Interviewer: The target is a nucleotidyl transferase AbiEii/AbiGii toxin family protein from Eggerthellaceae.

Target sequence: MESLAEIRDSYIADGLVYEQARARTAQDAMLDLIAKSDLARNVTVKGGVLMQHVSNDTRRATTDFDLDFVRFSIADDSIRKFIGALSDGSSTFSIRMTGKIEQLKHQDYSGKRIHVVISDAQGSSIETKVDIGVHNLVSPDLAEICFDLGKLDDAVTILADSNEQVVAEKLRSLLRIGAASTRYKDVFDIYYLLCKKGVRERELDDAVRALVIEDPTMRERSYGDIANRLSRVFGDRRFKRELSRAKNNWLEISPDKVTSAITAYFS

Starting minibinder: GRAAFDADVARALIRRFAVRVENASPEEFERRFEKLRRKLERFIEESDDEDEAERVRALLREFIEAVDEGGPEALRERFLR

This is the structural model for those sequences.
Amino acid sequence: MESLAEIRDSYIADGLVYEQARARTAQDAMLDLIAKSDLARNVTVKGGVLMQHVSNDTRRATTDFDLDFVRFSIADDSIRKFIGALSDGSSTFSIRMTGKIEQLKHQDYSGKRIHVVISDAQGSSIETKVDIGVHNLVSPDLAEICFDLGKLDDAVTILADSNEQVVAEKLRSLLRIGAASTRYKDVFDIYYLLCKKGVRERELDDAVRALVIEDPTMRERSYGDIANRLSRVFGDRRFKRELSRAKNNWLEISPDKVTSAITAYFS
Amino acid sequence: GRAAFDADVARALIRRFAVRVENASPEEFERRFEKLRRKLERFIEESDDEDEAERVRALLREFIEAVDEGGPEALRERFLR
């Protein structure tokens, strides 16, 4: 299918509610645009879209599209060039920015948010937002991920972090922020990758050592330190309550089972 | 925890153990082995799910057999291959 409306309607027929079907259609179109562009090797896909693909579970739905640039500027003019390159490389879809480029403010993090309209030749369009960061130049392991775009009758290869790098980065975030973290889905993502999907154990060890144990900005110097910190975070009453909420617990599994397994894994 | 464990978790813990003990002294190996063995046994004893307890028990049996056969090398052969 080459119509955005037909792709969306096909997702609705598969059982997705309208908002999820619309978001999934935009994500498929974005992946297609990226993969066929001259800048395909300058982008990595991350966050919920990556987890949705890895899990192949409709409960891990996301409405966001997160990416990092690799050896490519995040300056506003460079972002405009990126969007132009996506559109130039596709005979199926076009894409344009709408509105202003927004700054995303975090400690030690400079990211941008853009709003885009993706259009097809049949007169359909979909709006979505894209969050753009800069990939760490001291490169973590990247993987080439094959995304099945079945509604487009195609499959595309996109750069993304390895599952092991994803676990280590989510773990690092949780350790840095502690019980004040609101990244509750990350806890279930970590459990899924460690216990259901499985990880390459040596590669995970290397990533955890690089991002936590051997990183001088982190406080944890051993797996014992990691496990002790996780126990305190997971024991926080507010944090535990949030893990029980349906919007966070996409696995629909006991939060106590999840947090105990993660803590035991790093013990 | 009665709700904290299943066979997937048990396998993940055993695989992690196998990596962590690759360069361990005999004393560190024994300490980590006893700690994990007791954790698995406690989960089996406390489990409300008999089918899952049996799956974990089978894994525990395989784990102990590998340790008895050849320690770290047997563990790599049976769990990390």

Every structure and outcome here is a computed prediction, with nothing measured in a lab.

Would the binder's Arg61 to Glu mutant bind more weakly than the starting design, or more strongly?

Designer: Probably neither; they are predicted to be roughly equal. The charge reverses in helix 3, but neither version docks convincingly. The starting design remains our best so far, the incumbent.

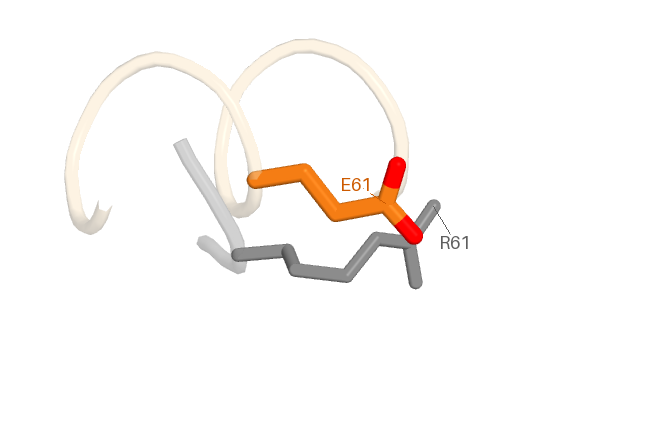
Arg61 to Glu, old side chain gray and new orange; target residues, blue in close-ups, are too distant to appear here. In every panel, a dashed line is a polar contact in that particular model; only those that persist from model to model count as bonds in the text.

Interviewer: True or false: Arg55 to Lys would cost some binding.

Designer: False; predicted binding is about the same. This helix 3 mutation preserves the positive charge, and the binder still has no reliable placement. The incumbent stays.

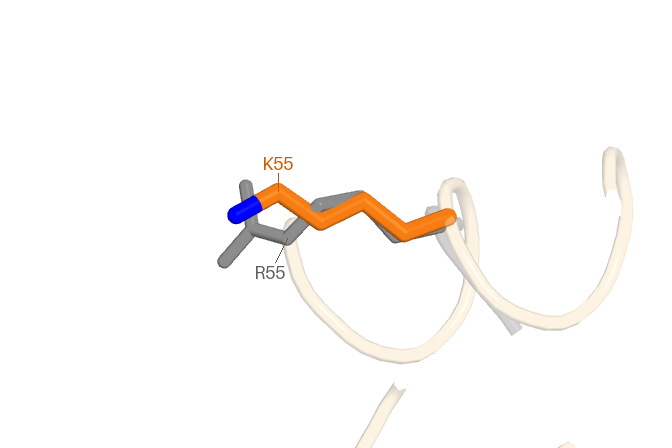
Arg55 to Lys, with no target residue near enough to draw.

Interviewer: Does Val19 to Phe, with Asn23 to Gly, strengthen or weaken the complex?

Designer: It strengthens the modelled complex greatly, and both mutations carry forward. The binder now docks, with Phe19 in helix 1 resting against target Glu201, Arg202 and Asp205. Gly23, in a loop, makes no lasting contact. The ring plausibly covers the carbon portions of those charged side chains better than valine can, though this mutant cannot separate the two mutations.

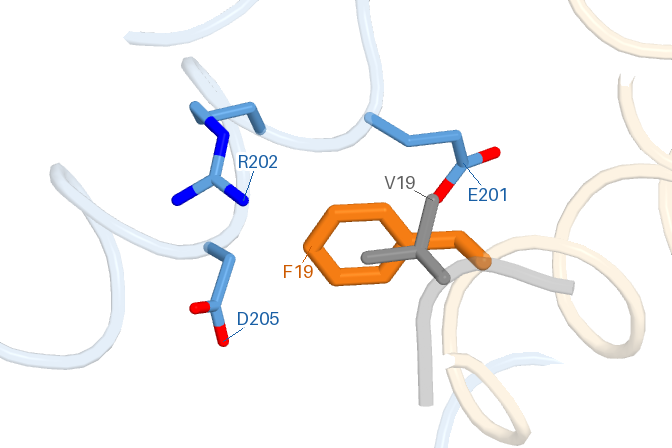
Val19 to Phe, with target Glu201, Arg202 and Asp205.

Interviewer: Say what Ala4 to Phe does to the interaction.

Designer: Nothing notable; the predicted interaction holds. In the loop before helix 1, alanine grazes target Lys257, whereas phenylalanine lies against it. Binder Asp6 also gains a salt bridge to target Lys196. The added contact brings no clear benefit, so Ala4 stays.

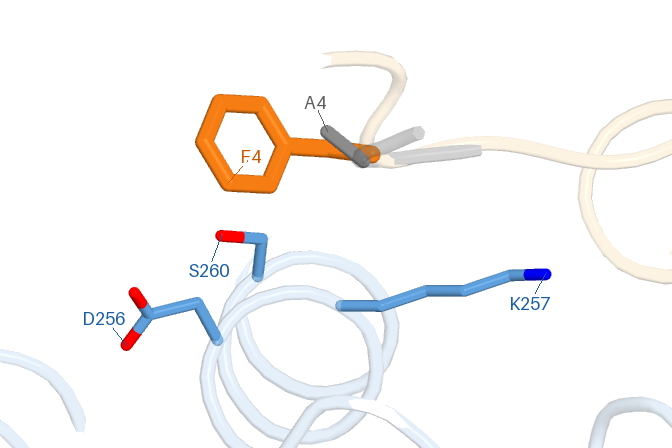
Ala4 to Phe, with target Asp256, Lys257 and Ser260.

Interviewer: Would a mutant combining Ala4 to Ile and Arg16 to Ile bind more weakly than the incumbent, or more strongly?

Designer: About equally, by prediction, so neither is kept. Position 4 shifts from target Lys257 to Ser260. In helix 1, Arg16 forms a salt bridge with target Glu201, lies against Tyr223 and Tyr265, and hydrogen bonds to the Tyr265 backbone. Ile16 only packs against Glu201 and Tyr265. New salt bridges may compensate: binder Asp6 pairs with target Lys196, and binder Arg15 leaves the target's Val199 backbone for Glu201.

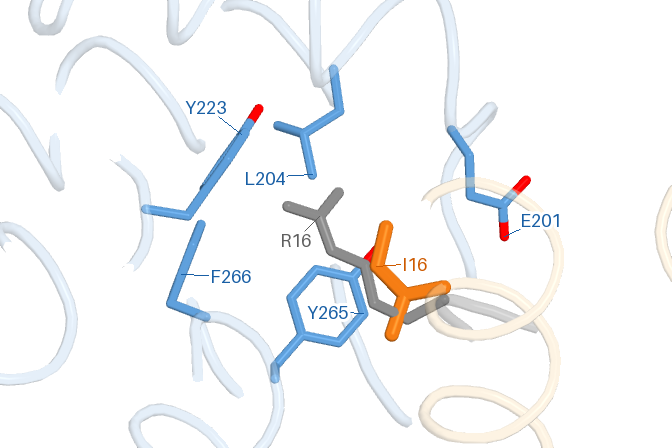
Arg16 to Ile, with target residues including Glu201, Tyr223 and Tyr265.

Interviewer: True or false: Arg15 to Lys would cost some binding.

Designer: False; binding is expected to hold. Either side chain can reach from helix 1 to donate a hydrogen bond to the backbone of target Val199, which may explain the tolerance. Binder Asp6 again pairs with target Lys196. The incumbent keeps Arg15.

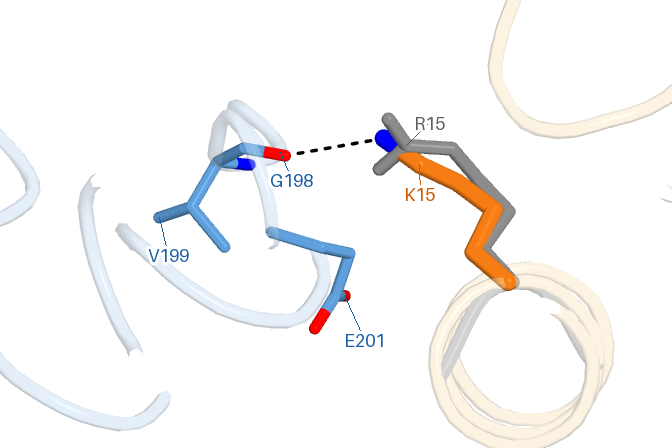
Arg15 to Lys, with target Gly198, Val199 and Glu201.

Interviewer: Does Arg16 to Leu strengthen or weaken the complex?

Designer: It weakens the predicted complex severely and is dropped. Of arginine's target partners, leucine retains only Tyr265, although binder Asp6 and Arg15 gain the same salt bridges as in the isoleucine mutant. Isoleucine still touches target Glu201, so that contact may matter, but it comes with a mutation at position 4, which clouds the comparison.

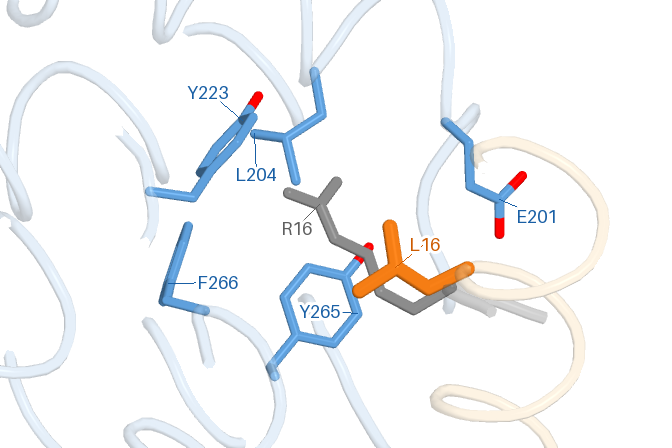
Arg16 to Leu, with target residues including Glu201, Tyr223 and Tyr265.

Interviewer: Say what Asp8 to Asn, together with Val9 to Met, does to the interaction.

Designer: It loosens the predicted interaction greatly, and the incumbent stands. In helix 1, Asp8 forms a salt bridge with target Lys196, while Val9 nestles against target Tyr191, Cys195 and Ala261. The mutant has no dependable placement. Asparagine removes the charge and methionine may crowd a snug site; either or both could be responsible.

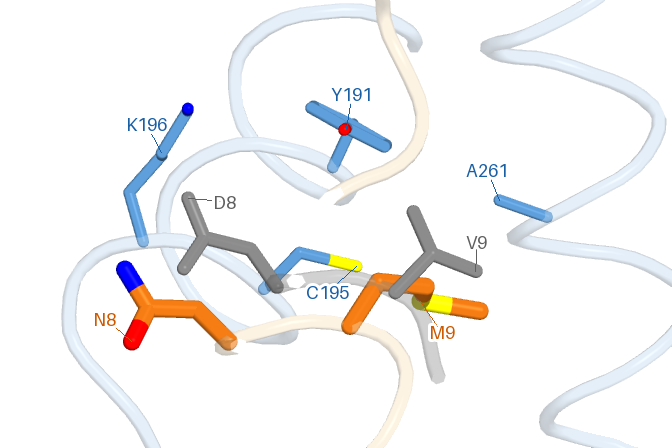
Asp8 to Asn and Val9 to Met, with target Tyr191, Cys195, Lys196 and Ala261.

Interviewer: Would Arg76 to Ser plus Arg81 to Asn make binding weaker or stronger?

Designer: Stronger, the prediction says, and this becomes the incumbent. Neither position 76 in helix 4 nor position 81 in the tail holds onto the target, before or after. Elsewhere, binder Arg15 gains packing and a salt bridge with target Glu201, plus a hydrogen bond to the target's Leu194 backbone. The benefit may be indirect, and cannot be assigned to either mutation alone.

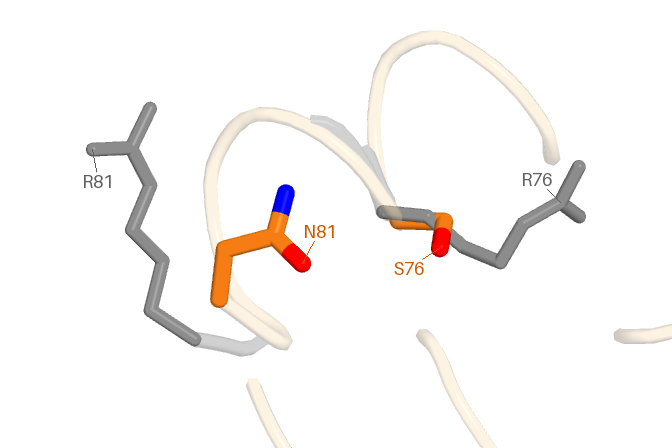
Arg76 to Ser and Arg81 to Asn, with no target residue near enough to draw.

Interviewer: True or false: Phe19 to Gln would cost some binding.

Designer: True; much of the predicted binding is lost, so Phe19 stays. Without the ring against target Glu201, Arg202 and Asp205, the binder no longer docks convincingly. This isolates position 19 and suggests that the patch, despite its charges, prefers a broad nonpolar face to a flexible amide.

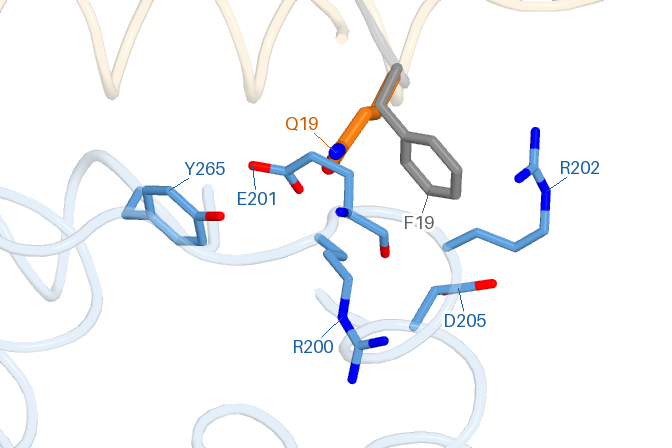
Phe19 to Gln, overlaid on the earlier design's pose, with target residues including Glu201, Arg202 and Asp205.

Interviewer: Does Glu22 to Gln strengthen or weaken the complex?

Designer: It strengthens the modelled complex and joins the incumbent. A binder loop loses a negative charge, but neither side chain touches the target consistently, so the contacts do not explain the gain.

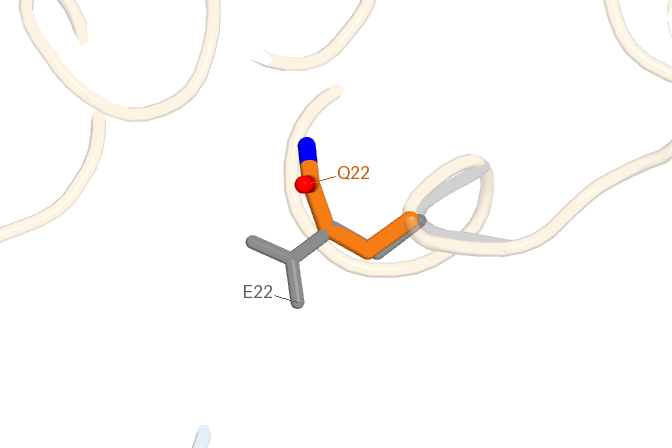
Glu22 to Gln, with no target residue within drawing range.

Interviewer: Say what Asp6 to Tyr does to the interaction.

Designer: It tightens the predicted interaction and is kept. In the incumbent's helix 1, Asp6 forms salt bridges with target Lys196 and Lys257; tyrosine merely brushes Lys257. Binder Arg15 also loses its polar links to target Leu194, Glu201 and Tyr265. However, binder Phe5 now settles against target Tyr191, Ile253 and Lys257. That largely nonpolar packing seems to outweigh the losses.

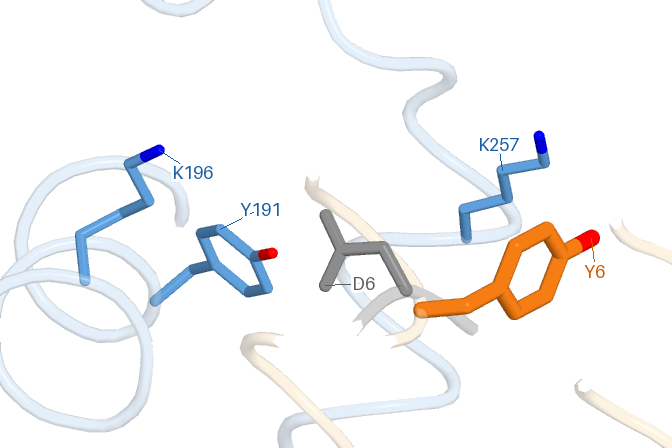
Asp6 to Tyr, with target Tyr191, Lys196 and Lys257.

Interviewer: Would the Arg32 to Ser mutant bind more weakly or more strongly?

Designer: Probably neither; the predictions are roughly equal. Arg32 in helix 2 only skims target Ser267, so little appears to be lost when the shorter serine falls out of contact. The incumbent is unchanged.

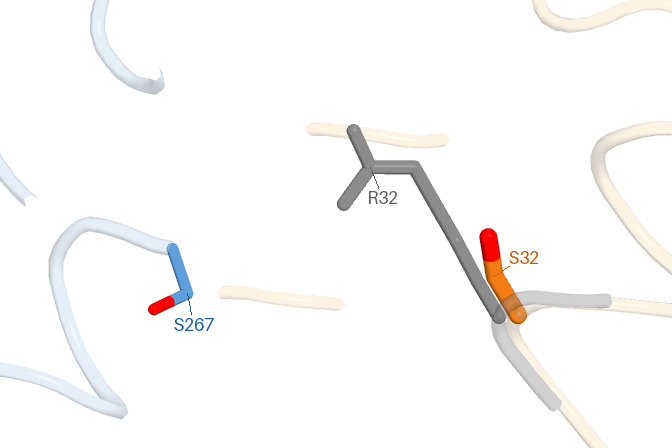
Arg32 to Ser, with target Ser267.

Interviewer: True or false: Arg16 to Tyr with Arg20 to Met would cost some binding.

Designer: True; the predicted loss is large, and both arginines stay. Arg16 engages target Glu201, Tyr223 and Tyr265. One turn along helix 1, Arg20 leans on the same Tyr223 and hydrogen bonds to the target's Ser267 backbone. The mutant cannot be placed reliably, perhaps because both long, positively charged hydrogen bond donors go at once.

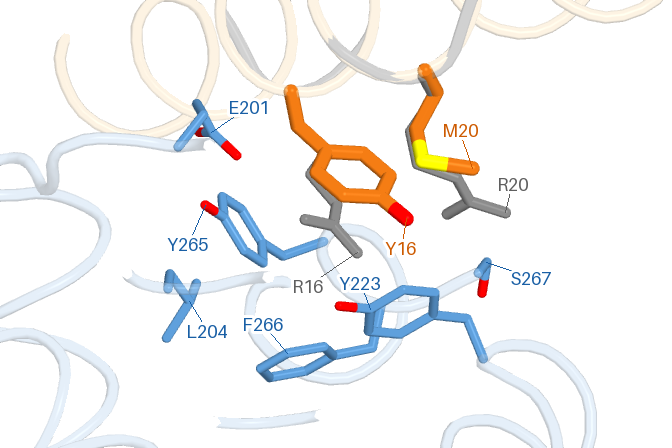
Arg16 to Tyr and Arg20 to Met, overlaid on the earlier design's pose, with target residues including Glu201, Tyr223, Tyr265 and Ser267.

Interviewer: Does Asp8 to Phe, with Phe19 to Met, strengthen or weaken the complex?

Designer: It weakens the computed complex sharply, and neither is adopted. No convincing docking remains. Phe8 cannot replace the salt bridge to target Lys196, and Met19 offers no flat ring to target Glu201, Arg202 and Asp205. Each is a plausible cause, but their shares are unknown.

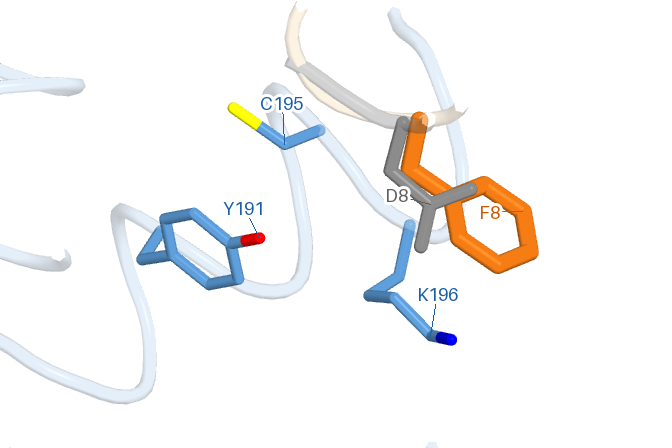
Asp8 to Phe, overlaid on the earlier design's pose, with target Tyr191, Cys195 and Lys196.

Interviewer: Say what Phe5 to Asp plus Arg16 to His does to the interaction.

Designer: It loosens the modelled interaction greatly, so the incumbent stays. Phe5 fits against target Tyr191, Ile253, Lys257 and Ala261, whereas aspartate hardly reaches Tyr191 and Lys196. His16 keeps arginine's partners, but a hydrogen bond replaces the salt bridge to target Glu201. Binder Ala12 loses target Tyr265, while binder Tyr6 and Lys39 gain packing against target Lys257 and Ala264, respectively. Losing the ring at position 5 is a plausible cause, though histidine may contribute.

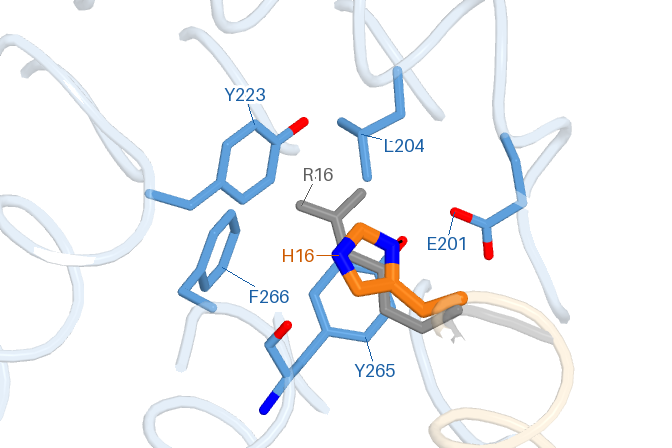
Arg16 to His, with target residues including Glu201, Tyr223 and Tyr265.

Interviewer: Would Phe5 to Tyr with Asp8 to Glu make binding weaker or stronger?

Designer: Probably neither; predicted binding is similar, and the pair is not kept. Tyr5 gives up target Ile253 and Ala261 but stays against Tyr191 and Lys257, hydrogen bonding to the latter's backbone. Glu8 preserves the salt bridge to target Lys196, reaches Cys195 and hydrogen bonds to Tyr191. Binder Arg15 regains polar links to target Leu194 and Glu201. Conserving the ring and the negative charge may be what matters.

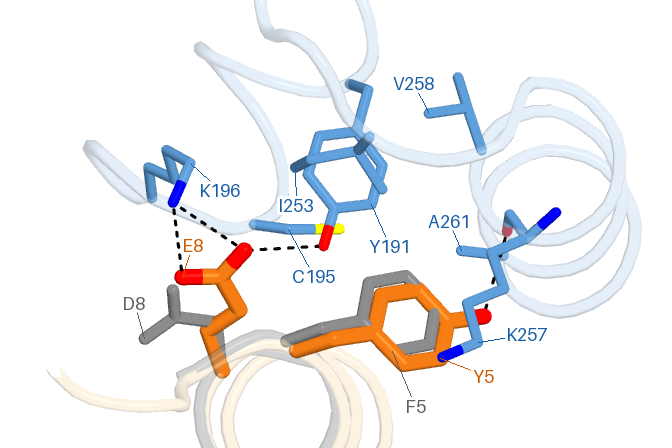
Phe5 to Tyr and Asp8 to Glu, with target residues including Tyr191, Cys195, Lys196 and Lys257.

Interviewer: Which design comes out best overall?

Designer: The one carrying Asp6 to Tyr, Val19 to Phe, Glu22 to Gln, Asn23 to Gly, Arg76 to Ser and Arg81 to Asn. It is predicted to bind far better than the start, with a confidently modelled interface.

Its sequence is: GRAAFYADVARALIRRFAFRVQGASPEEFERRFEKLRRKLERFIEESDDEDEAERVRALLREFIEAVDEGGPEALSERFLN

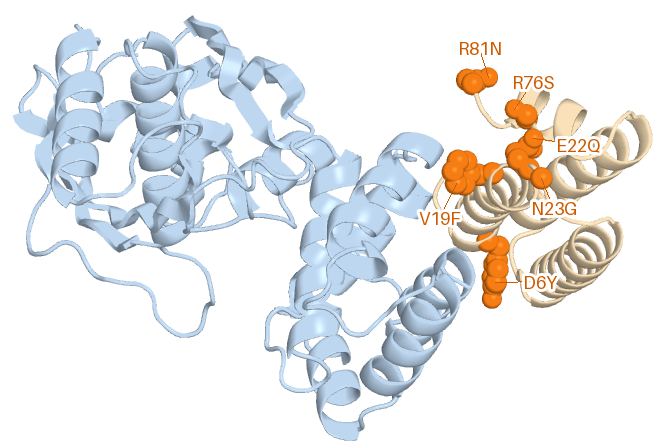
The whole final complex, target pale blue and binder pale orange, with side chains that differ from the start as orange spheres.

Interviewer: What does this target want from a binder?

Designer: The predictions favor an interface carried by helix 1, with an aromatic ring near each end: Phe5, or possibly tyrosine, against target Tyr191 and Lys257, and Phe19 against target Glu201, Arg202 and Asp205.

Between them, they favor an acidic residue at binder position 8 for target Lys196. The best design also presents a nonpolar strip, Val9, Ala12 and Leu13, to target Tyr191, Cys195, Ala261, Ala264 and Tyr265. Its Arg16 spans target Glu201, Tyr223 and Tyr265, its Arg20 reaches target Tyr223 and Ser267, and its Arg15 and Leu80 add packing against target Glu201.

The predictions argue against glutamine at binder position 19 and leucine at 16, although isoleucine at 16 is tolerated in one pair. Less certainly, since the evidence comes from paired mutations, they disfavor removing the ring at 5, the charge at 8, or both arginines at 16 and 20. Extra contacts alone often bring no predicted gain, while some mutations away from the interface do.